# Fitting a nanobody to the strands of transthyretin-like protein 46

This site on transthyretin-like protein 46, from Chromadorea, mixes a few hydrophobic side chains with acids and lysines, spread over strands and neighbouring loops. A binder has to cover the greasy parts while accommodating charges that would otherwise sit comfortably in water.

Target sequence: MKLLLCALLLAGATFAFRTQSTGVKGKLVCGNKPAVGVQLKLFDEDNGPDPDDVLDQKETDNEGNFLLSGSSMELTPIDPELRIIHDCLDHGNPCQREWVIRIPSKYITNGPEVKEVMDLGVLNLEIELDNESRSCAQ

Starting nanobody (VHH): EVKLVESGGGLVQPGGSLRLSCAASGFTFRGYHMGWYRQTPGKQRDLVADILSGGVTLYGDSVKGRFTISRDNTKNTVYLQMNSLKPEDTAVYYCAARSKKSTGELYWGQGTQVTVSS

Predicted starting complex, target first:
Amino acid sequence: MKLLLCALLLAGATFAFRTQSTGVKGKLVCGNKPAVGVQLKLFDEDNGPDPDDVLDQKETDNEGNFLLSGSSMELTPIDPELRIIHDCLDHGNPCQREWVIRIPSKYITNGPEVKEVMDLGVLNLEIELDNESRSCAQ
Amino acid sequence: EVKLVESGGGLVQPGGSLRLSCAASGFTFRGYHMGWYRQTPGKQRDLVADILSGGVTLYGDSVKGRFTISRDNTKNTVYLQMNSLKPEDTAVYYCAARSKKSTGELYWGQGTQVTVSS
């Protein structure tokens, strides 16, 4: 009885220790206009057999603002990324431009609630990144 | 069943104040991000304010400094304090919820009308 109770307490402590969270905010523009309805996904990039864990997902608001945060329960440190899928200066291409931004470990909290959200400030999506890619429909 | 019930809407004169409440049930409230949206006829719903499960907030530019979002995890309720109301704040206001591990789904309330008019 007491040994089982101690084992449950230890399991509970290790469980809380492995929960990690992160968060990111900012404002997206296309030139001098807000980039409205831009798809944002906060991922935990995984090398395991599972697909990447989506930590949070939202579109930019009518002023281009966004706030995303999520948590994951992993044995190893999470590797969070913000993926921005947009069509600023896309000239009607059916495959949207994709930016991938890695969230630094400074903004990863041990626990279920993020302590400090990374602020990206204002990002102009007209910028052409050398390593940006395309995300086709779906 | 996820259920969100807004209250506190009504008619108010310009410069006045209202406090909206959204009572939530059917999910673990403290694990969800909550928000307020508004919609005028013929337009899409616009974000008014967002509040993360941990309390970090985001406001739409037009309401920043005038509106305050808050949550009470013991009462499963999210609030919107609206001060210095303007006619352009007239809209149906919706409470919304999403989980931290959202698949993109937002759960919506039925909405409450706010009318700012003399």
């Amino acid at each position: 009885m007491k040994l089982l109770l101690c084992a449950l307490l230890l399991a509970g402590a290790t469980f809380a220790f492995r929960t990690q969270s992160t968060g990111v905010k900012g404002k997206l523009v296309c030139g001098n206009k807000p980039a409205v309805g831009v798809q944002l996904k906060l991922f935990d990039e995984d090398n395991g057999p599972d697909p990447d864990d989506v930590l949070d997902q939202k579109e930019t608001d009518n002023e281009g603002n966004f706030l995303l945060s999520g948590s994951s329960m992993e044995l190893t440190p999470i590797d969070p990324e913000l993926r921005i899928i947009h069509d600023c200066l896309d000239h009607g291409n059916p495959c949207q431009r994709e930016w991938v931004i890695r969230i630094p470990s400074k903004y990863i909290t041990n626990g279920p609630e993020v302590k400090e959200v990374m602020d990206l400030g204002v990002l102009n999506l007209e910028i052409e990144l050398d390593n940006e890619s395309r995300s086709c429909a779906q | 069943e996820v259920k969100l019930v807004e209250s506190g809407g009504g008619l108010v004169q310009p410069g006045g104040s209202l406090r909206l409440s959204c009572a939530a049930s059917g999910f673990t409230f403290r694990g969800y991000h909550m928000g307020w949206y508004r919609q005028t006829p013929g337009k899409q719903r616009d974000l008014v304010a967002d509040i993360l499960s941990g309390g970090v907030t985001l406001y739409g530019d037009s309401v920043k400094g005038r509106f305050t979002i808050s949550r009470d995890n013991t009462k499963n309720t999210v609030y919107l304090q609206m001060n210095s109301l303007k006619p352009e704040d007239t809209a149906v206001y919706y409470c919304a919820a999403r989980s931290k591990k959202s698949t993109g789904e937002l759960y919506w309330g039925q909405g409450t009308q706010v009318t700012v008019s003399s």

What follows is a ranked series of variants, each compared with its parent, the best design so far. Every structure and effect comes from a model's prediction of the interface, and none is measured. Numbering is sequential along each chain, with no antibody scheme, and residues belong to the binder unless marked as the target's.

## CDR2 on the strands

What does L52W do to a leucine that rests against target L67 and S69? Predicted affinity is much lower, and the model cannot place the binder reliably. Tryptophan is probably too bulky for this spot.

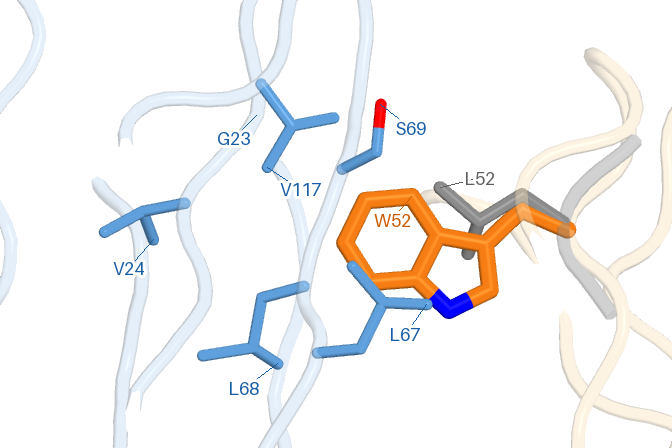
L52W overlaid on the parent's pose near target L67, S69 and V117, with the old side chain gray, the new one orange and target residues blue. In every panel, a dashed line is a polar contact in that particular model; the text goes by what most predictions agree on, which may be fewer bonds.

How do L58V and Y59S fare together, given that L58 lies across target N65, F66 and L67 while Y59 grazes target N65? The pair comes out far behind in the prediction, with no dependable binding geometry. Valine may lack leucine's reach, though either mutation could be responsible.

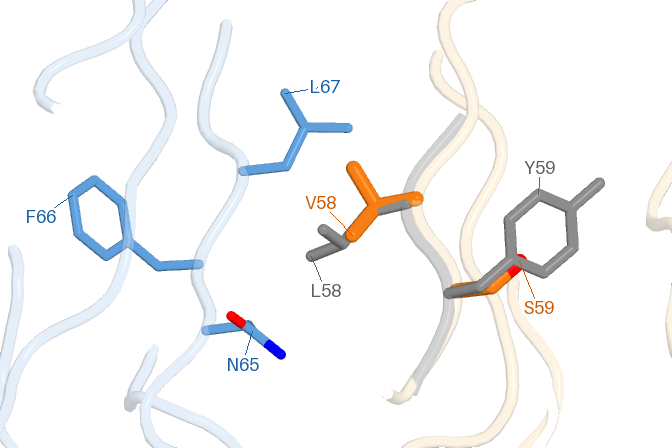
L58V and Y59S overlaid on the parent's pose, with target N65, F66 and L67.

## The margins of CDR3 and CDR2

What happens with S102H, where a CDR3 serine just brushes target V54 and Q57? Predicted affinity is lower, and the placement becomes uncertain. The loop may favor a small, polar residue here.

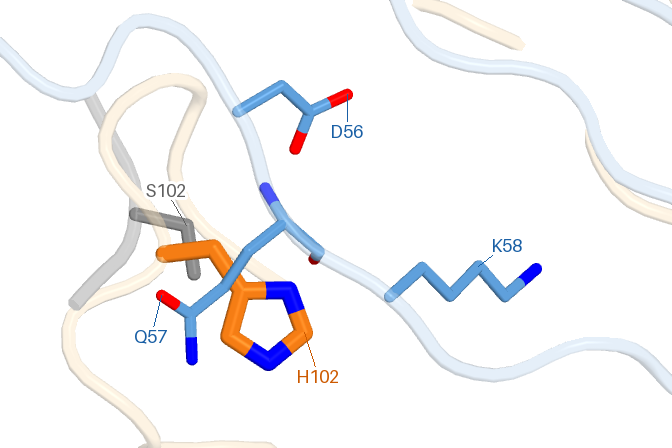
S102H beside target D56, Q57 and K58.

Does T57M matter, at a CDR2 threonine that only skims target L67? It comes out behind in the prediction and lacks a reliable pose. Threonine's branched side chain suits extended backbone, so it may help position its neighbours.

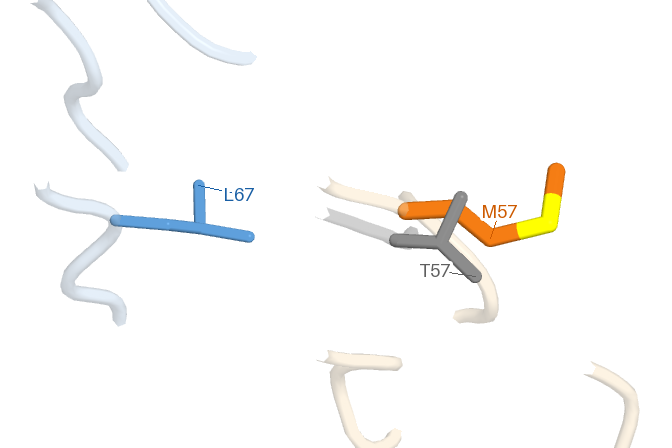
T57M beside target L67.

What about T103R, at a CDR3 residue in faint contact with target Q57? Modelled affinity is far lower, and no clear complex emerges. So little original contact does not explain a loss this large.

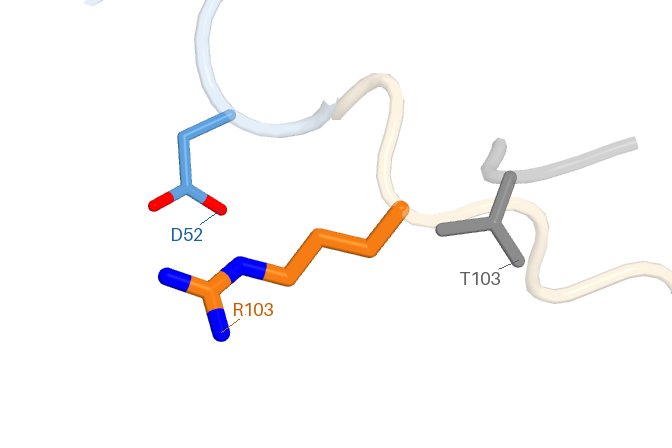
T103R with target D52.

How does S102M, a flexible, nonpolar replacement, fare beside target V54 and Q57, which the serine hardly touches? The prediction puts it far behind, without a settled pose. As with histidine, the larger side chain may not suit the loop.

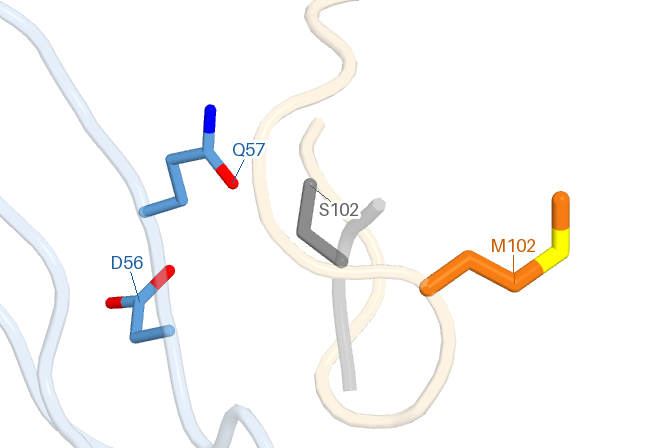
S102M beside target D56 and Q57.

What if L58A trims the leucine covering target N65, F66 and L67, while S99P replaces a serine that grazes target D56? Predicted affinity is much lower, and the docking is uncertain. Lost packing and a constrained CDR3 backbone are both plausible causes, which this step cannot separate.

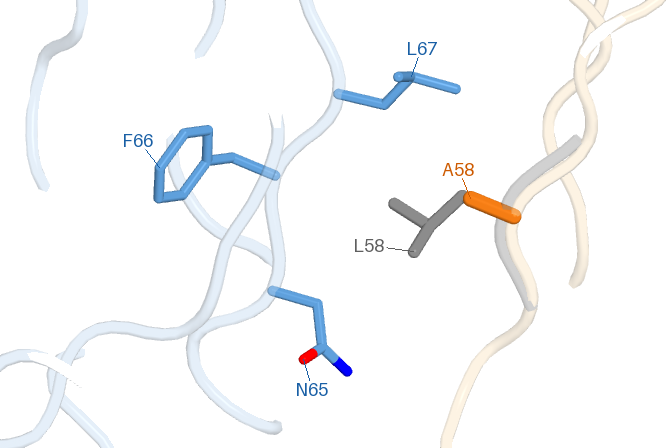
L58A overlaid on the parent's pose, with target N65, F66 and L67.

And S102P, at that same serine on the fringe of target V54 and Q57? It lands far behind in the prediction, again with no trustworthy pose. Histidine, methionine and proline all trail serine, suggesting that its combination of small size, hydroxyl group and backbone freedom matters.

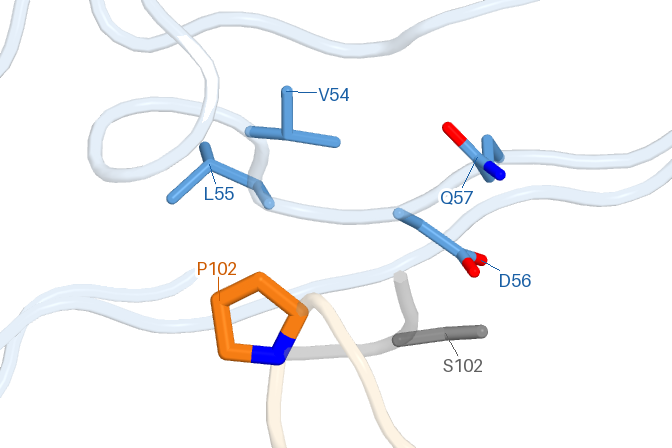
S102P alongside target V54, L55, D56 and Q57.

## The hydrophobic patch and the flanking loops

What comes of V56I, which adds one carbon to a CDR2 side chain lying against target L67 and V117? Predicted affinity is higher, and this variant becomes the parent. I56 meets target L67, though it no longer packs against target V117 in this model. Isoleucine may fill the space better, but the contacts alone do not show why.

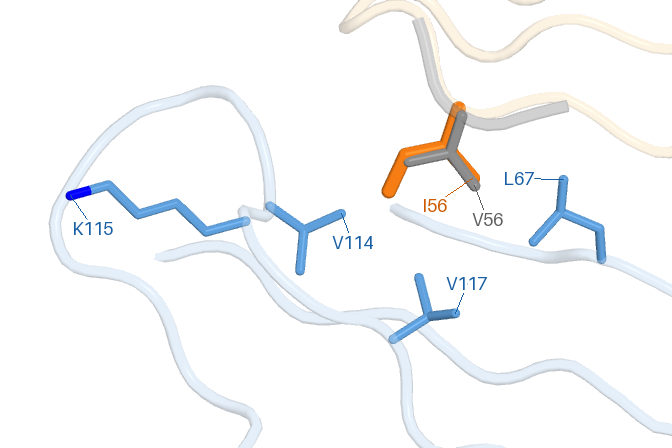
V56I among target L67, V114, K115 and V117.

How does the site respond to H33Y with L58F? In the parent, H33 of CDR1 hydrogen-bonds to target D56 and the backbone of target S69, while L58 covers target N65, F66 and L67. The variant comes out far behind in the prediction and cannot be placed with confidence. Either larger ring might crowd the strands.

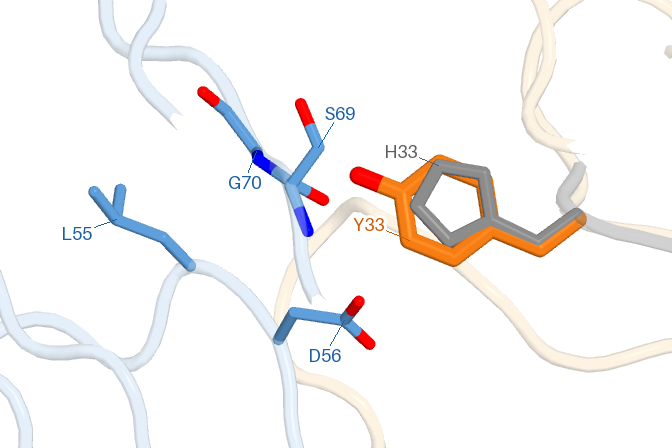
H33Y overlaid on the parent's pose near target D56, S69 and G70.

What follows from pairing R30T with T103G? R30 in CDR1 scarcely reaches target E113, and T103 hydrogen-bonds through its backbone to target Q57. The pair comes out ahead in the prediction, and both mutations join V56I in the parent.

Both positions keep their contacts, while I56 loses its packing against target L67. Glycine might let CDR3 relax, but the contacts do not explain the gain, and neither mutation can take sole credit.

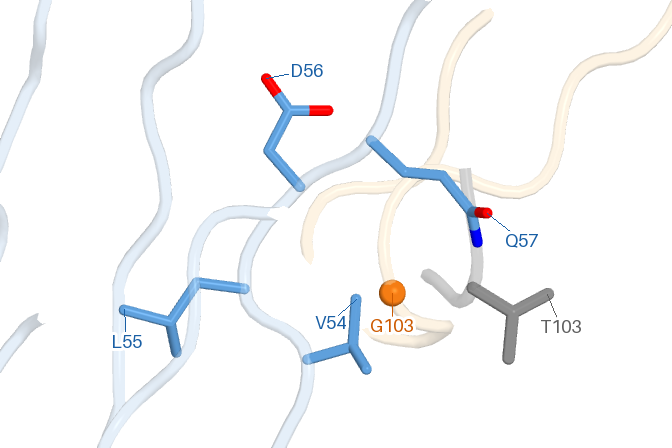
T103G near target V54, L55, D56 and Q57, with the previous binder overlaid on the new pose.

What does L58Y do alone, at the leucine spanning target N65, F66 and L67? Computed affinity is much lower, with no convincing pose. This step isolates position 58, and together with the paired valine, alanine and phenylalanine variants it suggests that leucine's size and shape fit closely.

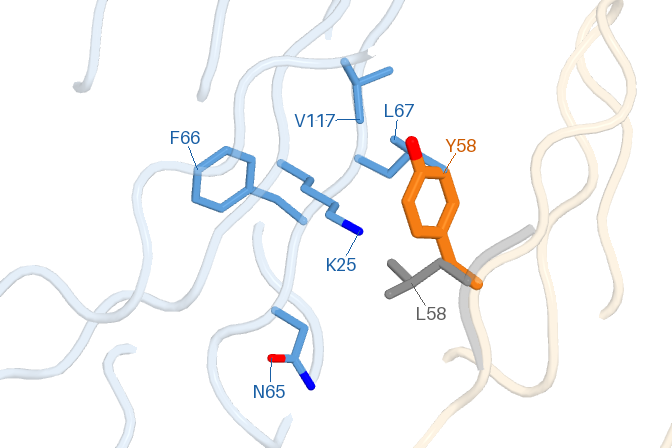
L58Y overlaid on the parent's pose among target K25, N65, F66, L67 and V117.

## CDR1 and the charged strand

How does H33E play out, replacing a histidine that now hydrogen-bonds only to the backbone of target S69? Predicted affinity is higher, and E33 is carried forward. It forms a salt bridge with target K58, although it also sits near the negative charge of target D56.

The surroundings rearrange too. K100 gains a salt bridge to target D56 while approaching target K58, and I56 regains target V117. D50 loses its salt bridge to target K58, R98 its hydrogen bond to the backbone of target L67, and D46 its packing against target N62. The benefit probably comes from the new pairing, in which E33 and K100 offer opposite charges to the target's lysine and aspartate.

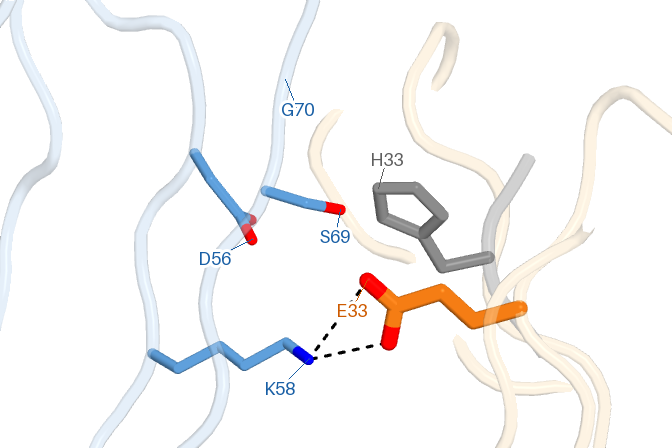
H33E with target D56, K58, S69 and G70.

## The CDR2 tip and the target's E113 loop

What happens when S53K puts a positive charge where serine lightly touches target E113? The prediction places it far behind the parent. K53 packs against that glutamate without forming a salt bridge, so it may pay for shedding water and gain little in return.

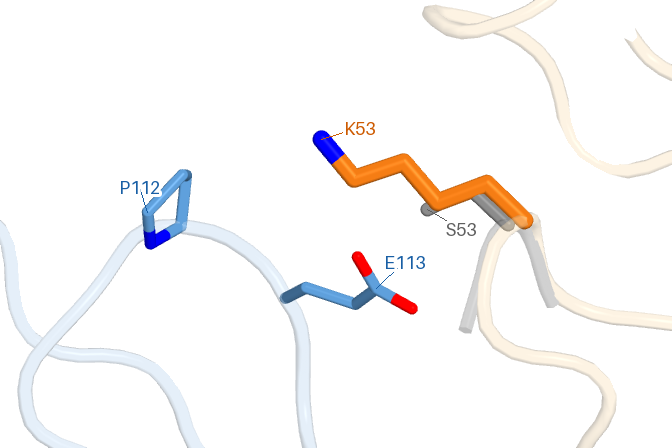
S53K beside target P112 and E113.

How about G54N, at the adjacent glycine, also in slight contact with target E113? Predicted affinity is much lower, even though N54 packs against target E113 and hydrogen-bonds to the backbone of target V114. The turn may need glycine's flexibility more than it needs extra contacts.

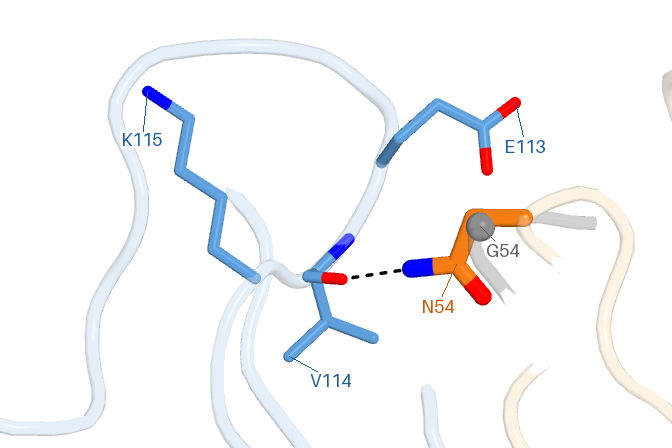
G54N beside target E113, V114 and K115.

## Around target D56, K58 and S69

What is the effect of E33W with K100A? E33 pairs with target K58, while K100 pairs with target D56 and hydrogen-bonds to the backbone of target S69; each also lies near a like charge. The variant falls far behind in the prediction, and its pose is unresolved. Losing both salt bridges is a likely cause, though tryptophan's bulk could contribute.

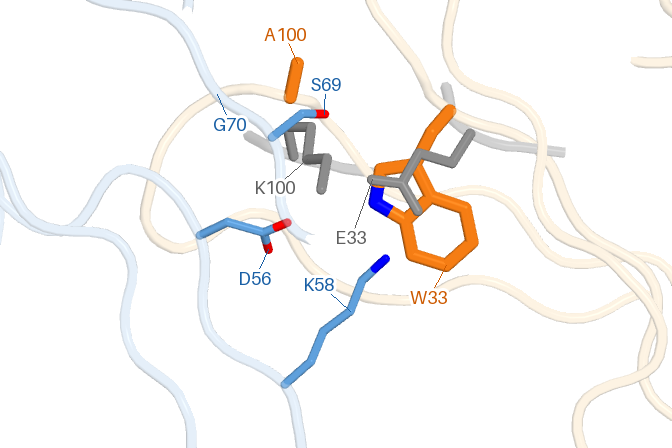
E33W and K100A with target D56, K58, S69 and G70.

Does moving a branch point with L52I alter things where leucine meets target L67 and S69? Predicted affinity is about the same, so the parent keeps leucine. I52 packs only against target L67, and D50 recovers its salt bridge to target K58. Set beside the tryptophan result, this suggests that size matters more here than branching.

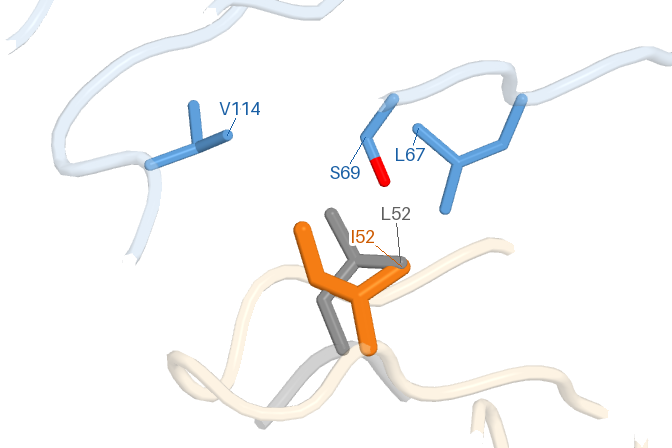
L52I near target L67, S69 and V114.

What does R98K do to a CDR3 arginine that lies against target K58 despite their shared charge? It comes out behind in the prediction. K98 keeps that contact and adds a salt bridge to target D56 and a hydrogen bond to the backbone of target Q57. These gains do not explain the loss; perhaps arginine's flat guanidinium group supports the loop better.

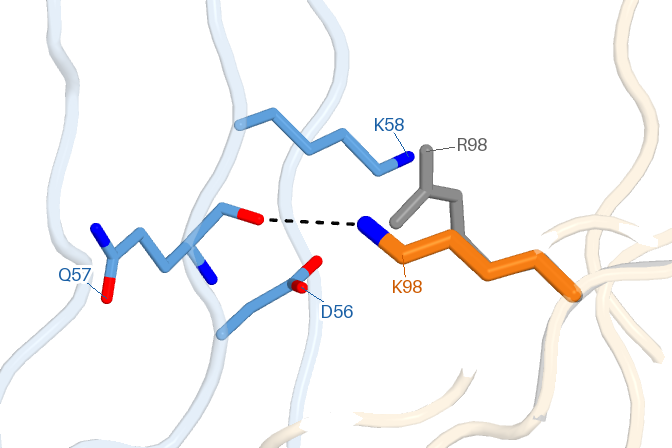
R98K beside target D56, Q57 and K58.

## The whole interface

The best design carries R30T, H33E, V56I and T103G. Its predicted affinity is much higher than that of the start, and its interface is modelled with confidence.

Final sequence: EVKLVESGGGLVQPGGSLRLSCAASGFTFTGYEMGWYRQTPGKQRDLVADILSGGITLYGDSVKGRFTISRDNTKNTVYLQMNSLKPEDTAVYYCAARSKKSGGELYWGQGTQVTVSS

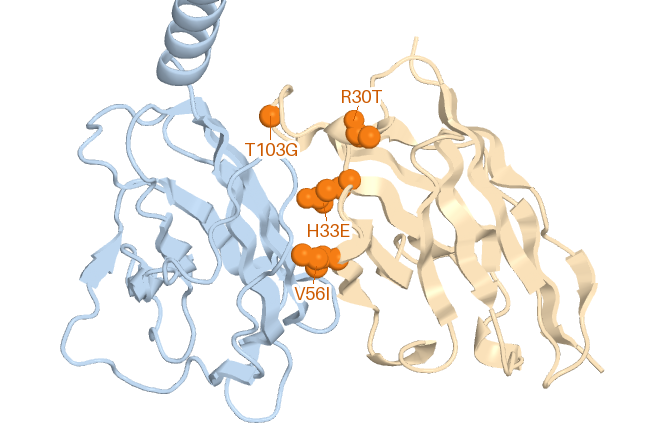
The final complex, with the target pale blue, the binder pale orange and side chains that differ from the start as orange spheres.

The predictions favor medium-sized aliphatic side chains in CDR2: leucine at 58 over target F66 and L67, leucine or isoleucine at 52 against target L67, and isoleucine at 56 near target V117. Beside these, they favor complementary charges, with E33 facing target K58 and K100 facing target D56, and arginine over lysine at 98.

The framework also makes contacts, although no step tests them. Binder D46 hydrogen-bonds to target N62, L47 rests on target D61, and the binder's own D61 forms a salt bridge with target K27.

At the margins, the predictions favor small residues: serine at 53 and 102, glycine at 54, threonine at 57, and glycine at 103 in company with T30. They argue against large aromatic rings at 52 and 58, and against longer side chains at the loop tips, even where those add contacts.